# Nanobody mutations against a Spirochaetota peptidase-domain protein

The target was a peptidase S24/S26A/S26B/S26C domain-containing protein from Spirochaetota.

Target sequence: MEKETGFPSPAQGYEAKGIDLNELLIKNPAAMYFMEMASREMLMKGVFPESLLLVDRSRPPRPGALVVIRHCGEFLCREMRLRDRSVVFTNGEDEIVPEPDTEVFGTVSAVIRRL

Starting nanobody, numbered sequentially along the chain: QVQLQESGGGLVAAGGSLRLSCAASGNISNIKAMGWYRQAPGKERELVASIASGGITLYADSVKGRFTISRDNAKNTVYLAMASLKPEDTAVYYCAAIVPRKRRRRYGPYILDRYWGQGTQVTVSS

Folding the sequences together gives this model.
């Protein structure tokens, strides 16, 4: 698989859910979020259901990184790739081409799974 | 609701040590991880260290080798042992508990809820 260097275009804005509980927690929002993986779509990339993801919103995404995106109103975990100077998001089986409402929520900096 | 009580902050000379404690109470059976964040004046709150329910620990690069997170499951208490303290470690330290939230979505990752303690001040004098 071929890698290229460069900066991909940023995804579009984020629509947050869970604002009520986050409102209680936010005086100065942290850059690091804990998320839990709920699906099997990233098994080919080694991300298993119930894995705990540490998601860093302070780091720019890079090609080859695991990212959490918001796409069509849903969070997804994918690998970011460059194709013809465009960003795509893949799980190893298919590729998502960003749409105007697609947003990179953050970069996955750690994946913790139970053994 | 999860309630968190931090203790152990204070003033310490550079090179010194402190041990922070965070006792969790309330609905604690579903906690996935606990950890420590810190916030220095004018900066974002940053993750310092975390310990997942299975025991795996993670540390910020800036504290590796100096700080140790540990857990006493019988007391539902998490500790942060801080050694070789530097003035740049000066901050309010917040305990956090990471818990699942109720949701209907069947796919993809979802944000876990964070409950915060009140914070404890750590001041490292030069």

All structures and effects on binding were computed rather than measured.

Trial 1. Binder Ile98 to Phe with Gly108 to Glu gave far poorer predicted binding than the starting design, which remained the template. In CDR3, Ile98 had rested on target Phe34, while Gly108 had hydrogen-bonded through its backbone to target Ala38 and Ser39. The variant could not be placed reliably on the target, so there were no new contacts to read, and neither mutation could be singled out.

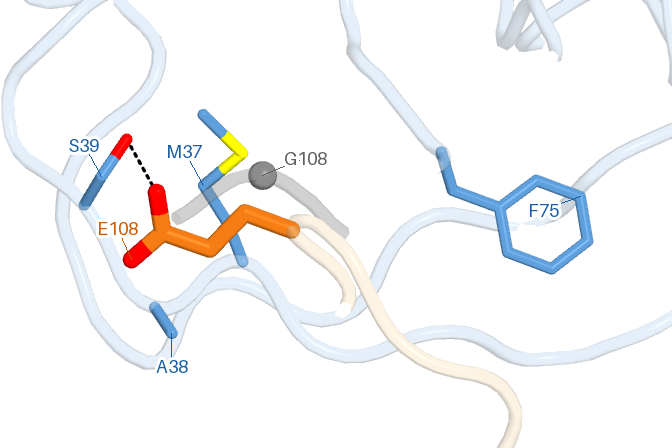
Binder Gly108 to Glu near target Met37, Ala38, Ser39 and Phe75, with the old residue gray, the new one orange and the target's residues blue. In every panel, a dashed line is a polar contact in that particular model; some don't hold up in repeat predictions, and the text doesn't count them.

Trial 2. Binder Ala33 to Val, compared with the template, was predicted to enhance affinity. This CDR1 alanine had only grazed target Phe34 and Leu52, whereas valine packed against the Phe34 ring. Its two extra methyl groups probably filled a small gap over this hydrophobic patch. The variant became the template.

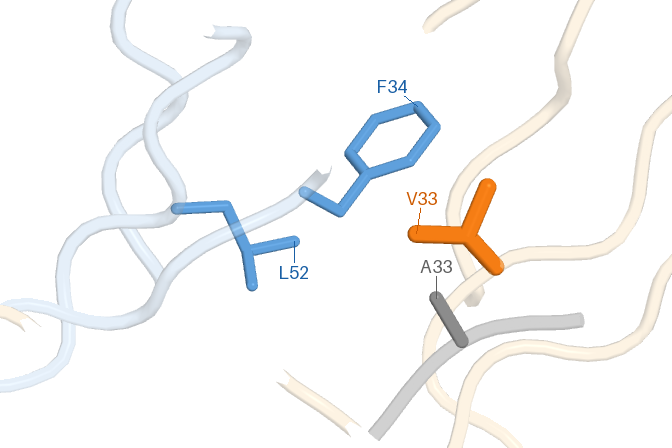
Binder Ala33 to Val beside target Phe34 and Leu52.

Trial 3. After binder Tyr110 to Arg and Ile111 to Val, predicted binding was weaker than the template's. Arginine replaced tyrosine's packing and side-chain hydrogen bond to target Glu36 with a salt bridge. Ile111 had reached target Leu24, Tyr33, Met35, Phe75 and Phe105, but the shorter valine kept only Phe75, and binder Leu112 lost its backbone bond to target Phe34. These losses may have outweighed the salt bridge and some new packing elsewhere.

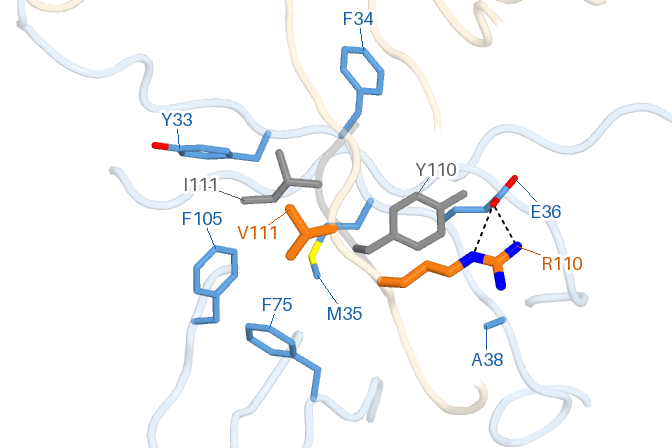
Binder Tyr110 to Arg and Ile111 to Val, with target Tyr33, Met35, Glu36, Phe75 and Phe105.

Trial 4. With binder Lys32 to Arg and Tyr110 to Arg, computed binding deteriorated versus the template. Arg32 kept the salt bridge to target Glu36 and added contacts with target Leu52 and the Glu50 backbone, but still lay near the like charge of target Arg114. Arg110 also paired with Glu36. Two cations sharing one carboxylate may have been a poor exchange for the tyrosine ring, although the mutations were not separated.

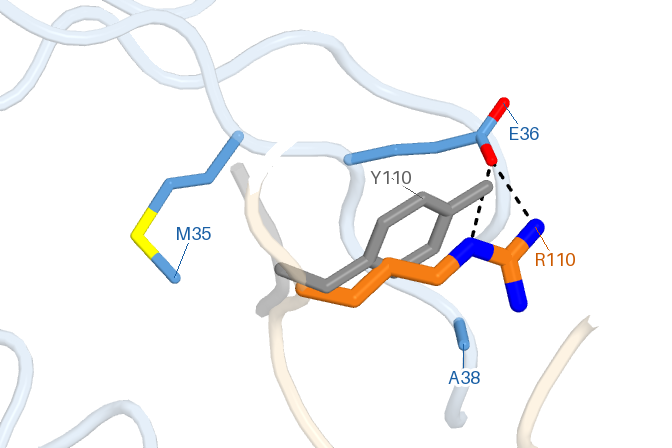
Binder Tyr110 to Arg beside target Met35, Glu36 and Ala38.

Trial 5. When binder Leu112 to Phe was modeled, the complex was greatly destabilized relative to the template. Leu112 had lain along a target strand, hydrogen-bonding to the Phe34 backbone and packing against Phe34, Met35 and Glu36. No dependable binding arrangement emerged for the variant, so it was only an inference that the rigid ring was too large for this position.

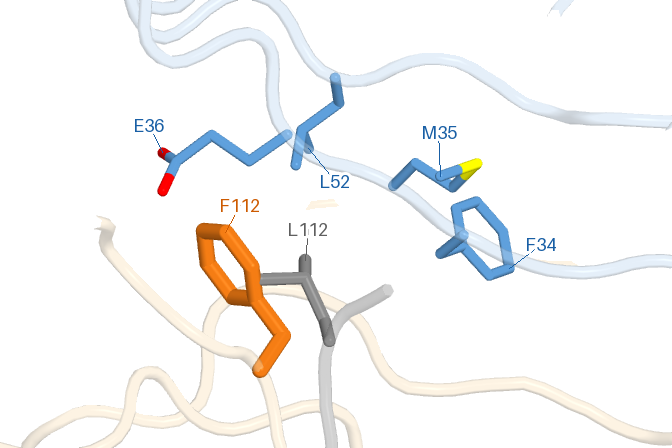
Binder Leu112 to Phe, laid onto the template's pose, with target Phe34, Met35, Glu36 and Leu52.

Trial 6. The variant with binder Ile98 to Leu and Pro109 to Leu was predicted to be a better binder than the template. Leu98 stayed on target Phe34. Leu109 kept proline's contacts with target Met35, Met37, Val68, Phe75, Leu76 and Cys77, and added a backbone hydrogen bond to Phe75. Proline has no amide hydrogen to donate, which made that bond a plausible source of the gain, though neither mutation was tested alone. The nanobody also shifted, bringing its Val33 onto target Leu52 and its Glu46 onto target Pro29 and Ala30, while giving up contacts with target Met32. Both mutations joined Val33 in the template.

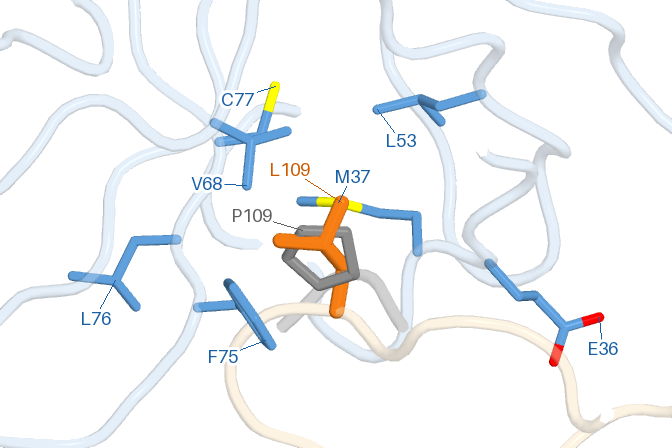
Binder Pro109 to Leu among target Met37, Val68, Phe75, Leu76 and Cys77.

Trial 7. Binder Tyr110 to Arg, now alone, gave far poorer predicted binding than the new template. Arginine kept the backbone bond to target Glu36 and the packing on Ala38, and added a salt bridge to Glu36. Elsewhere, however, backbone bonds disappeared between binder Gly108 and target Ser39, and between binder Thr57 and target Asn22. Tyrosine seemed to help seat the binder in a way that a flexible, charged side chain could not.

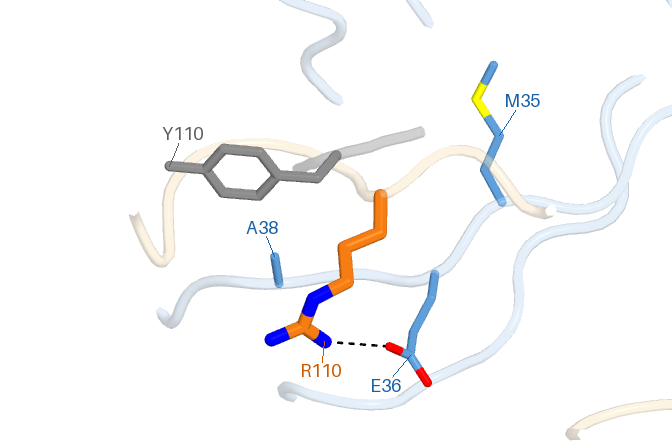
Binder Tyr110 to Arg with target Met35, Glu36 and Ala38.

Trial 8. Binder Tyr59 to Val with Arg104 to Gln was predicted to reduce affinity relative to the template. Val59 preserved this CDR2 position's packing on target Glu23 and its backbone bonds to Leu24 and Ile26, and neither residue at 104 held a lasting contact. Binder Ala60 left target Pro29, and binder Ile111 left target Tyr33, so the cost may have been indirect. It could not be assigned to either mutation.

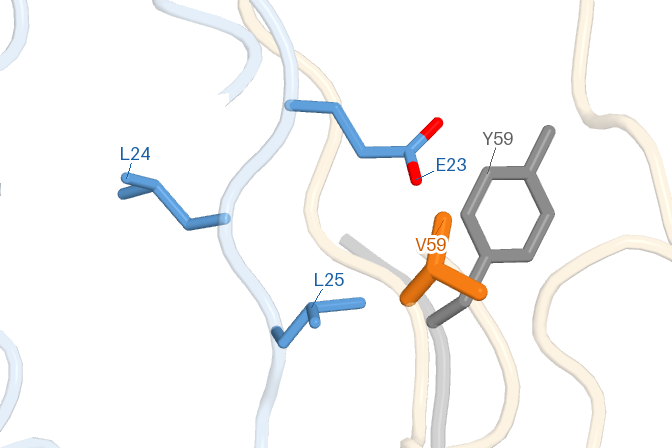
Binder Tyr59 to Val alongside target Glu23, Leu24 and Leu25.

Trial 9. After binder Tyr107 to Asp, modeled binding was weaker than the template's. The ring had lain against target Glu74 and Leu76, whereas aspartate only brushed Ala38, Ser39 and Arg40. The backbone bond from binder Leu109 to target Phe75 also went. A short carboxylate probably could not cover Leu76, and may have been repelled by Glu74.

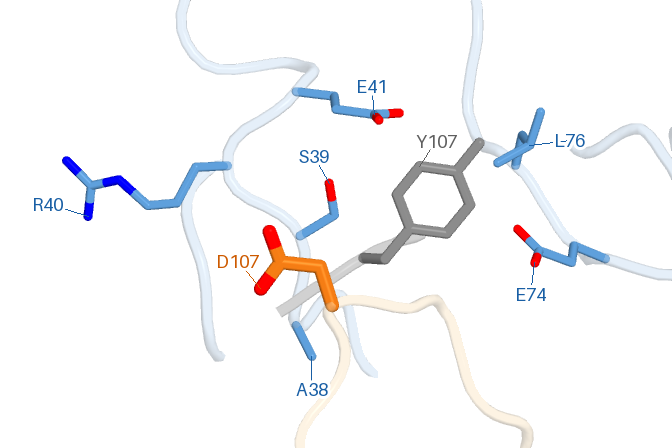
Binder Tyr107 to Asp with target Ala38, Ser39, Arg40, Glu74 and Leu76.

Trial 10. With binder Tyr107 to Asp and Arg114 to Glu, predicted binding deteriorated sharply versus the template. Asp107 again abandoned target Glu74 and Leu76, and the backbone bond to Phe75 was again missing. Binder Leu112 now also came away from target Met35 and Glu36. The larger drop than in trial 9 implicated the mutation at binder position 114, even though arginine there had no persistent contact and glutamate only skimmed target Tyr33.

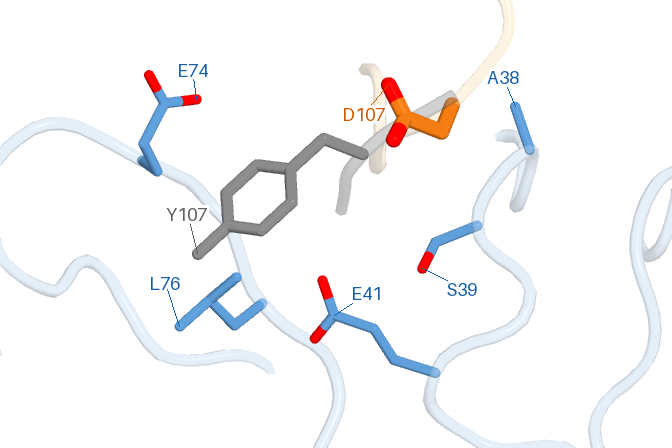
Binder Tyr107 to Asp near target Ala38, Ser39, Glu41, Glu74 and Leu76.

Trial 11. When binder Leu98 to Phe was modeled, the complex was much less stable than with the template. Both side chains packed on target Phe34, and binder Ser50 gained a contact there too. However, binder Asp61 lost its salt bridge to target Lys27, and binder Leu112 its packing on target Glu36. The bulkier ring may have kept its local contact at the expense of the wider fit.

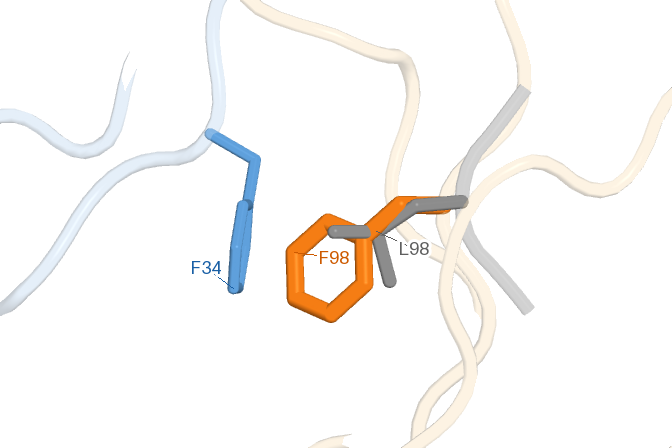
Binder Leu98 to Phe against target Phe34.

Trial 12. The variant with binder Gly108 to Glu and Arg114 to Glu was predicted to be a worse binder than the template. Glu108 lost glycine's backbone bond to target Ser39 but gained a salt bridge to Arg78, a hydrogen bond to the Cys77 backbone and packing on Met37, Ser39, Glu41 and Leu76. Binder position 114 remained unengaged. The nanobody moved, taking its Val33 off target Leu52 and its Glu46 off target Pro29 and Ala30. Either mutation could have been responsible.

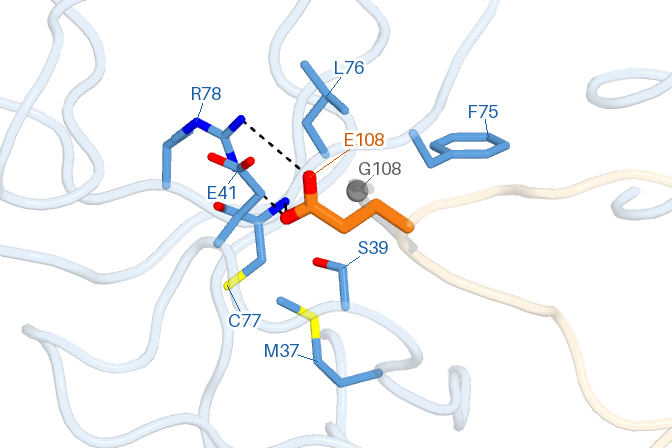
Binder Gly108 to Glu among target Met37, Ser39, Glu41, Leu76, Cys77 and Arg78.

Trial 13. For binder Arg104 to Ile with Leu109 to Tyr, the result was far poorer predicted binding than the template's, and no trustworthy placement on the target. Arg104 had made no lasting contact, whereas Leu109 had occupied the hydrophobic pocket around target Met37, Val68 and Phe75. A large, hydroxyl-bearing ring in that pocket seemed the likelier cause, but it was not tested alone.

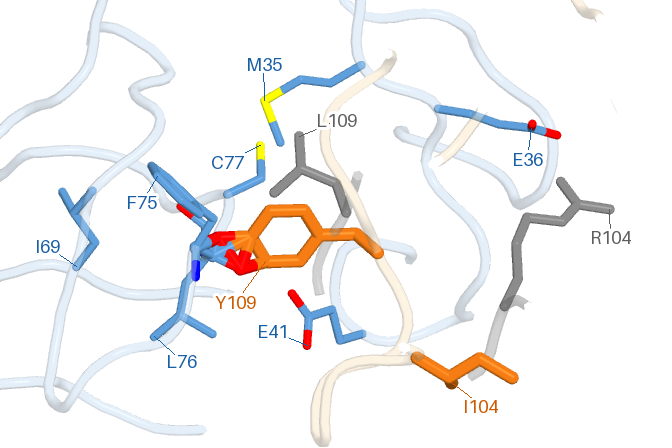
Binder Leu109 to Tyr and Arg104 to Ile, with target Met35, Ile69, Phe75, Leu76 and Cys77.

Trial 14. Binder Arg114 to Asn, compared with the template, was predicted to reduce affinity greatly. Neither side chain engaged the target consistently, yet the nanobody shifted, and its Val33 and Glu46 lost the same contacts as in trial 12. Direct contacts did not explain so large an effect. The arginine may have supported the conformation of CDR3.

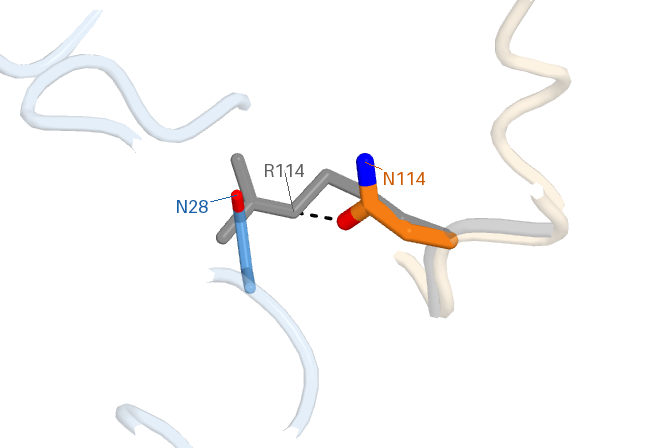
Binder Arg114 to Asn near target Asn28, with the old binder laid onto the new pose.

Trial 15. After binder Tyr107 to Asp and Leu109 to Val, computed binding was weaker than the template's. Asp107 lost the ring's packing and sat close to the like charge of target Glu74. Val109 kept the backbone bond to target Phe75 but no longer reached Met37 or Val68. Since Asp107 alone had also been unfavorable, the cost of the shorter valine remained uncertain.

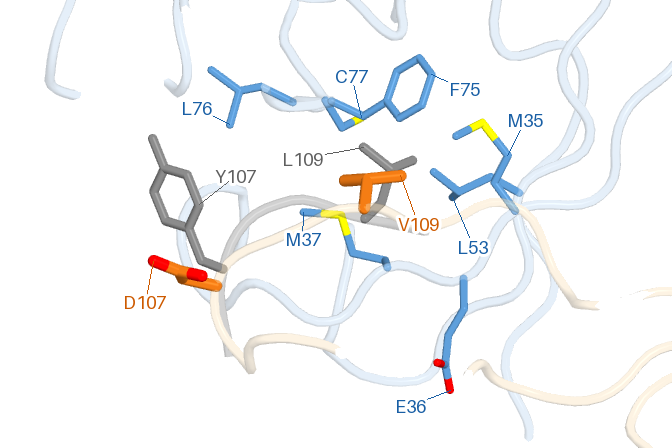
Binder Leu109 to Val and Tyr107 to Asp, with target Met35, Met37, Phe75, Leu76 and Cys77.

Trial 16. With binder Leu109 to Ser, predicted binding fell far below the template's. Serine retained the backbone bond to target Phe75, but of the pocket residues it packed only against Met37, and the nanobody changed position. The bond was apparently not enough without a nonpolar side chain to fill the pocket.

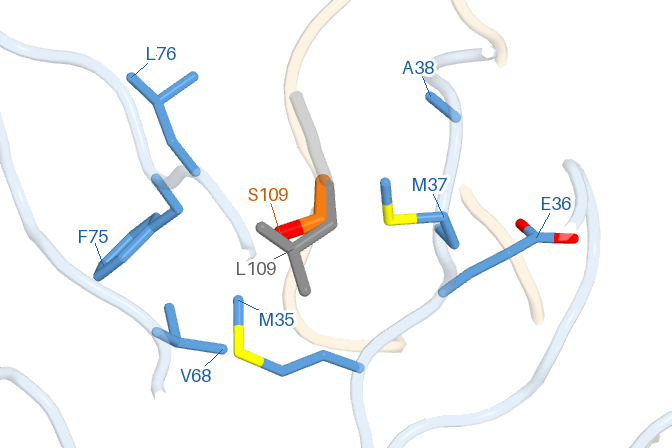
Binder Leu109 to Ser among target Met35, Met37, Val68, Phe75 and Leu76.

Trial 17. When binder Thr57 to Trp was modeled, the complex was strongly destabilized relative to the template. Thr57 had paired its backbone with target Asn22 and Leu24, and its hydroxyl had also bonded to the Asn22 backbone. Tryptophan maintained none of this, and neighboring binder Ile56 left target Leu24. The indole was probably too bulky to let CDR2 lie along this strand.

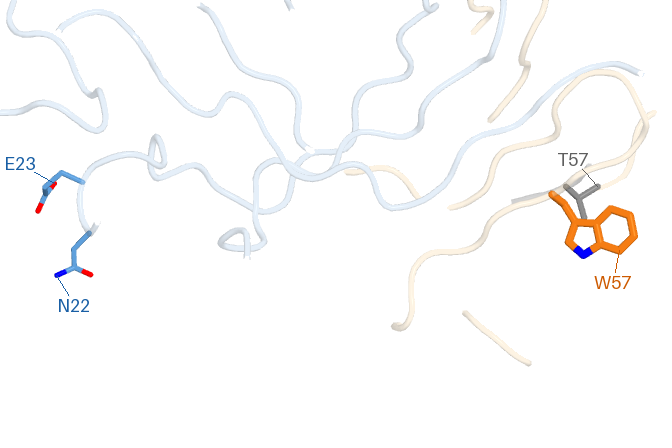
Binder Thr57 to Trp beside target Asn22 and Glu23.

Trial 18. The variant with binder Ile56 to Leu and Gly108 to Asp was predicted to be a much worse binder than the template. Leu56 kept target Asn22 and Ile112 but lost Leu24. Asp108 retained glycine's backbone bonds and added contacts with target Ser39 and Leu76, while binder Tyr107 came off Leu76 and binder Leu109 lost its bond to target Phe75. Aspartate may have displaced its neighbors, though the two mutations' effects could not be separated.

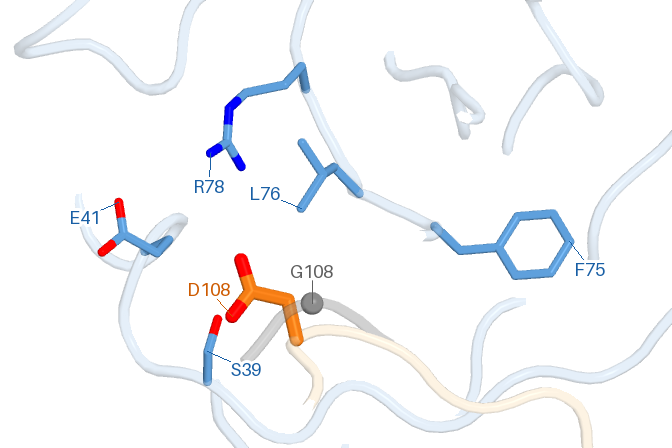
Binder Gly108 to Asp with target Ser39, Glu41, Phe75, Leu76 and Arg78.

The best design was the template from trial 6, carrying Ala33 to Val, Ile98 to Leu and Pro109 to Leu. It was predicted to bind far better than the starting nanobody, with a confidently modeled interface.

Final sequence: QVQLQESGGGLVAAGGSLRLSCAASGNISNIKVMGWYRQAPGKERELVASIASGGITLYADSVKGRFTISRDNAKNTVYLAMASLKPEDTAVYYCAALVPRKRRRRYGLYILDRYWGQGTQVTVSS

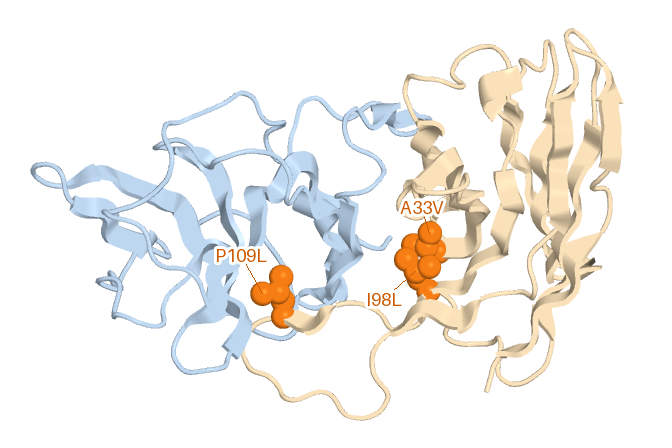
The final complex, with the target pale blue, the binder pale orange and the side chains that differ from the start as orange spheres.

The predictions favored a binder that paired its backbone with the target's strands and covered the adjoining hydrophobic surface with medium-sized aliphatic side chains. In CDR3, the backbone of Gly108, Leu109, Tyr110 and Leu112 bonded to target Phe34, Glu36, Ala38, Ser39 and Phe75. Leucine at 109 filled the pocket around target Met37 and Val68, with binder Ile111 alongside on Met35 and Phe75. Binder Val33, Leu98 and Leu112 gathered on target Phe34. Binder Thr57, Tyr59 and Asp61 formed a second backbone seam along target Asn22 to Ile26.

The models also favored keeping tyrosine at binder positions 107 and 110, the compact threonine at 57 and arginine at 114, despite its lack of a steady partner. Glycine seemed safest at 108, though it was never changed alone. They disfavored aromatic bulk at 57, 98, 112 and probably 109, serine at 109, aspartate at 107 and arginine at 110. No variant that gained a salt bridge improved predicted binding, so close nonpolar fit and intact backbone pairing appeared to matter most.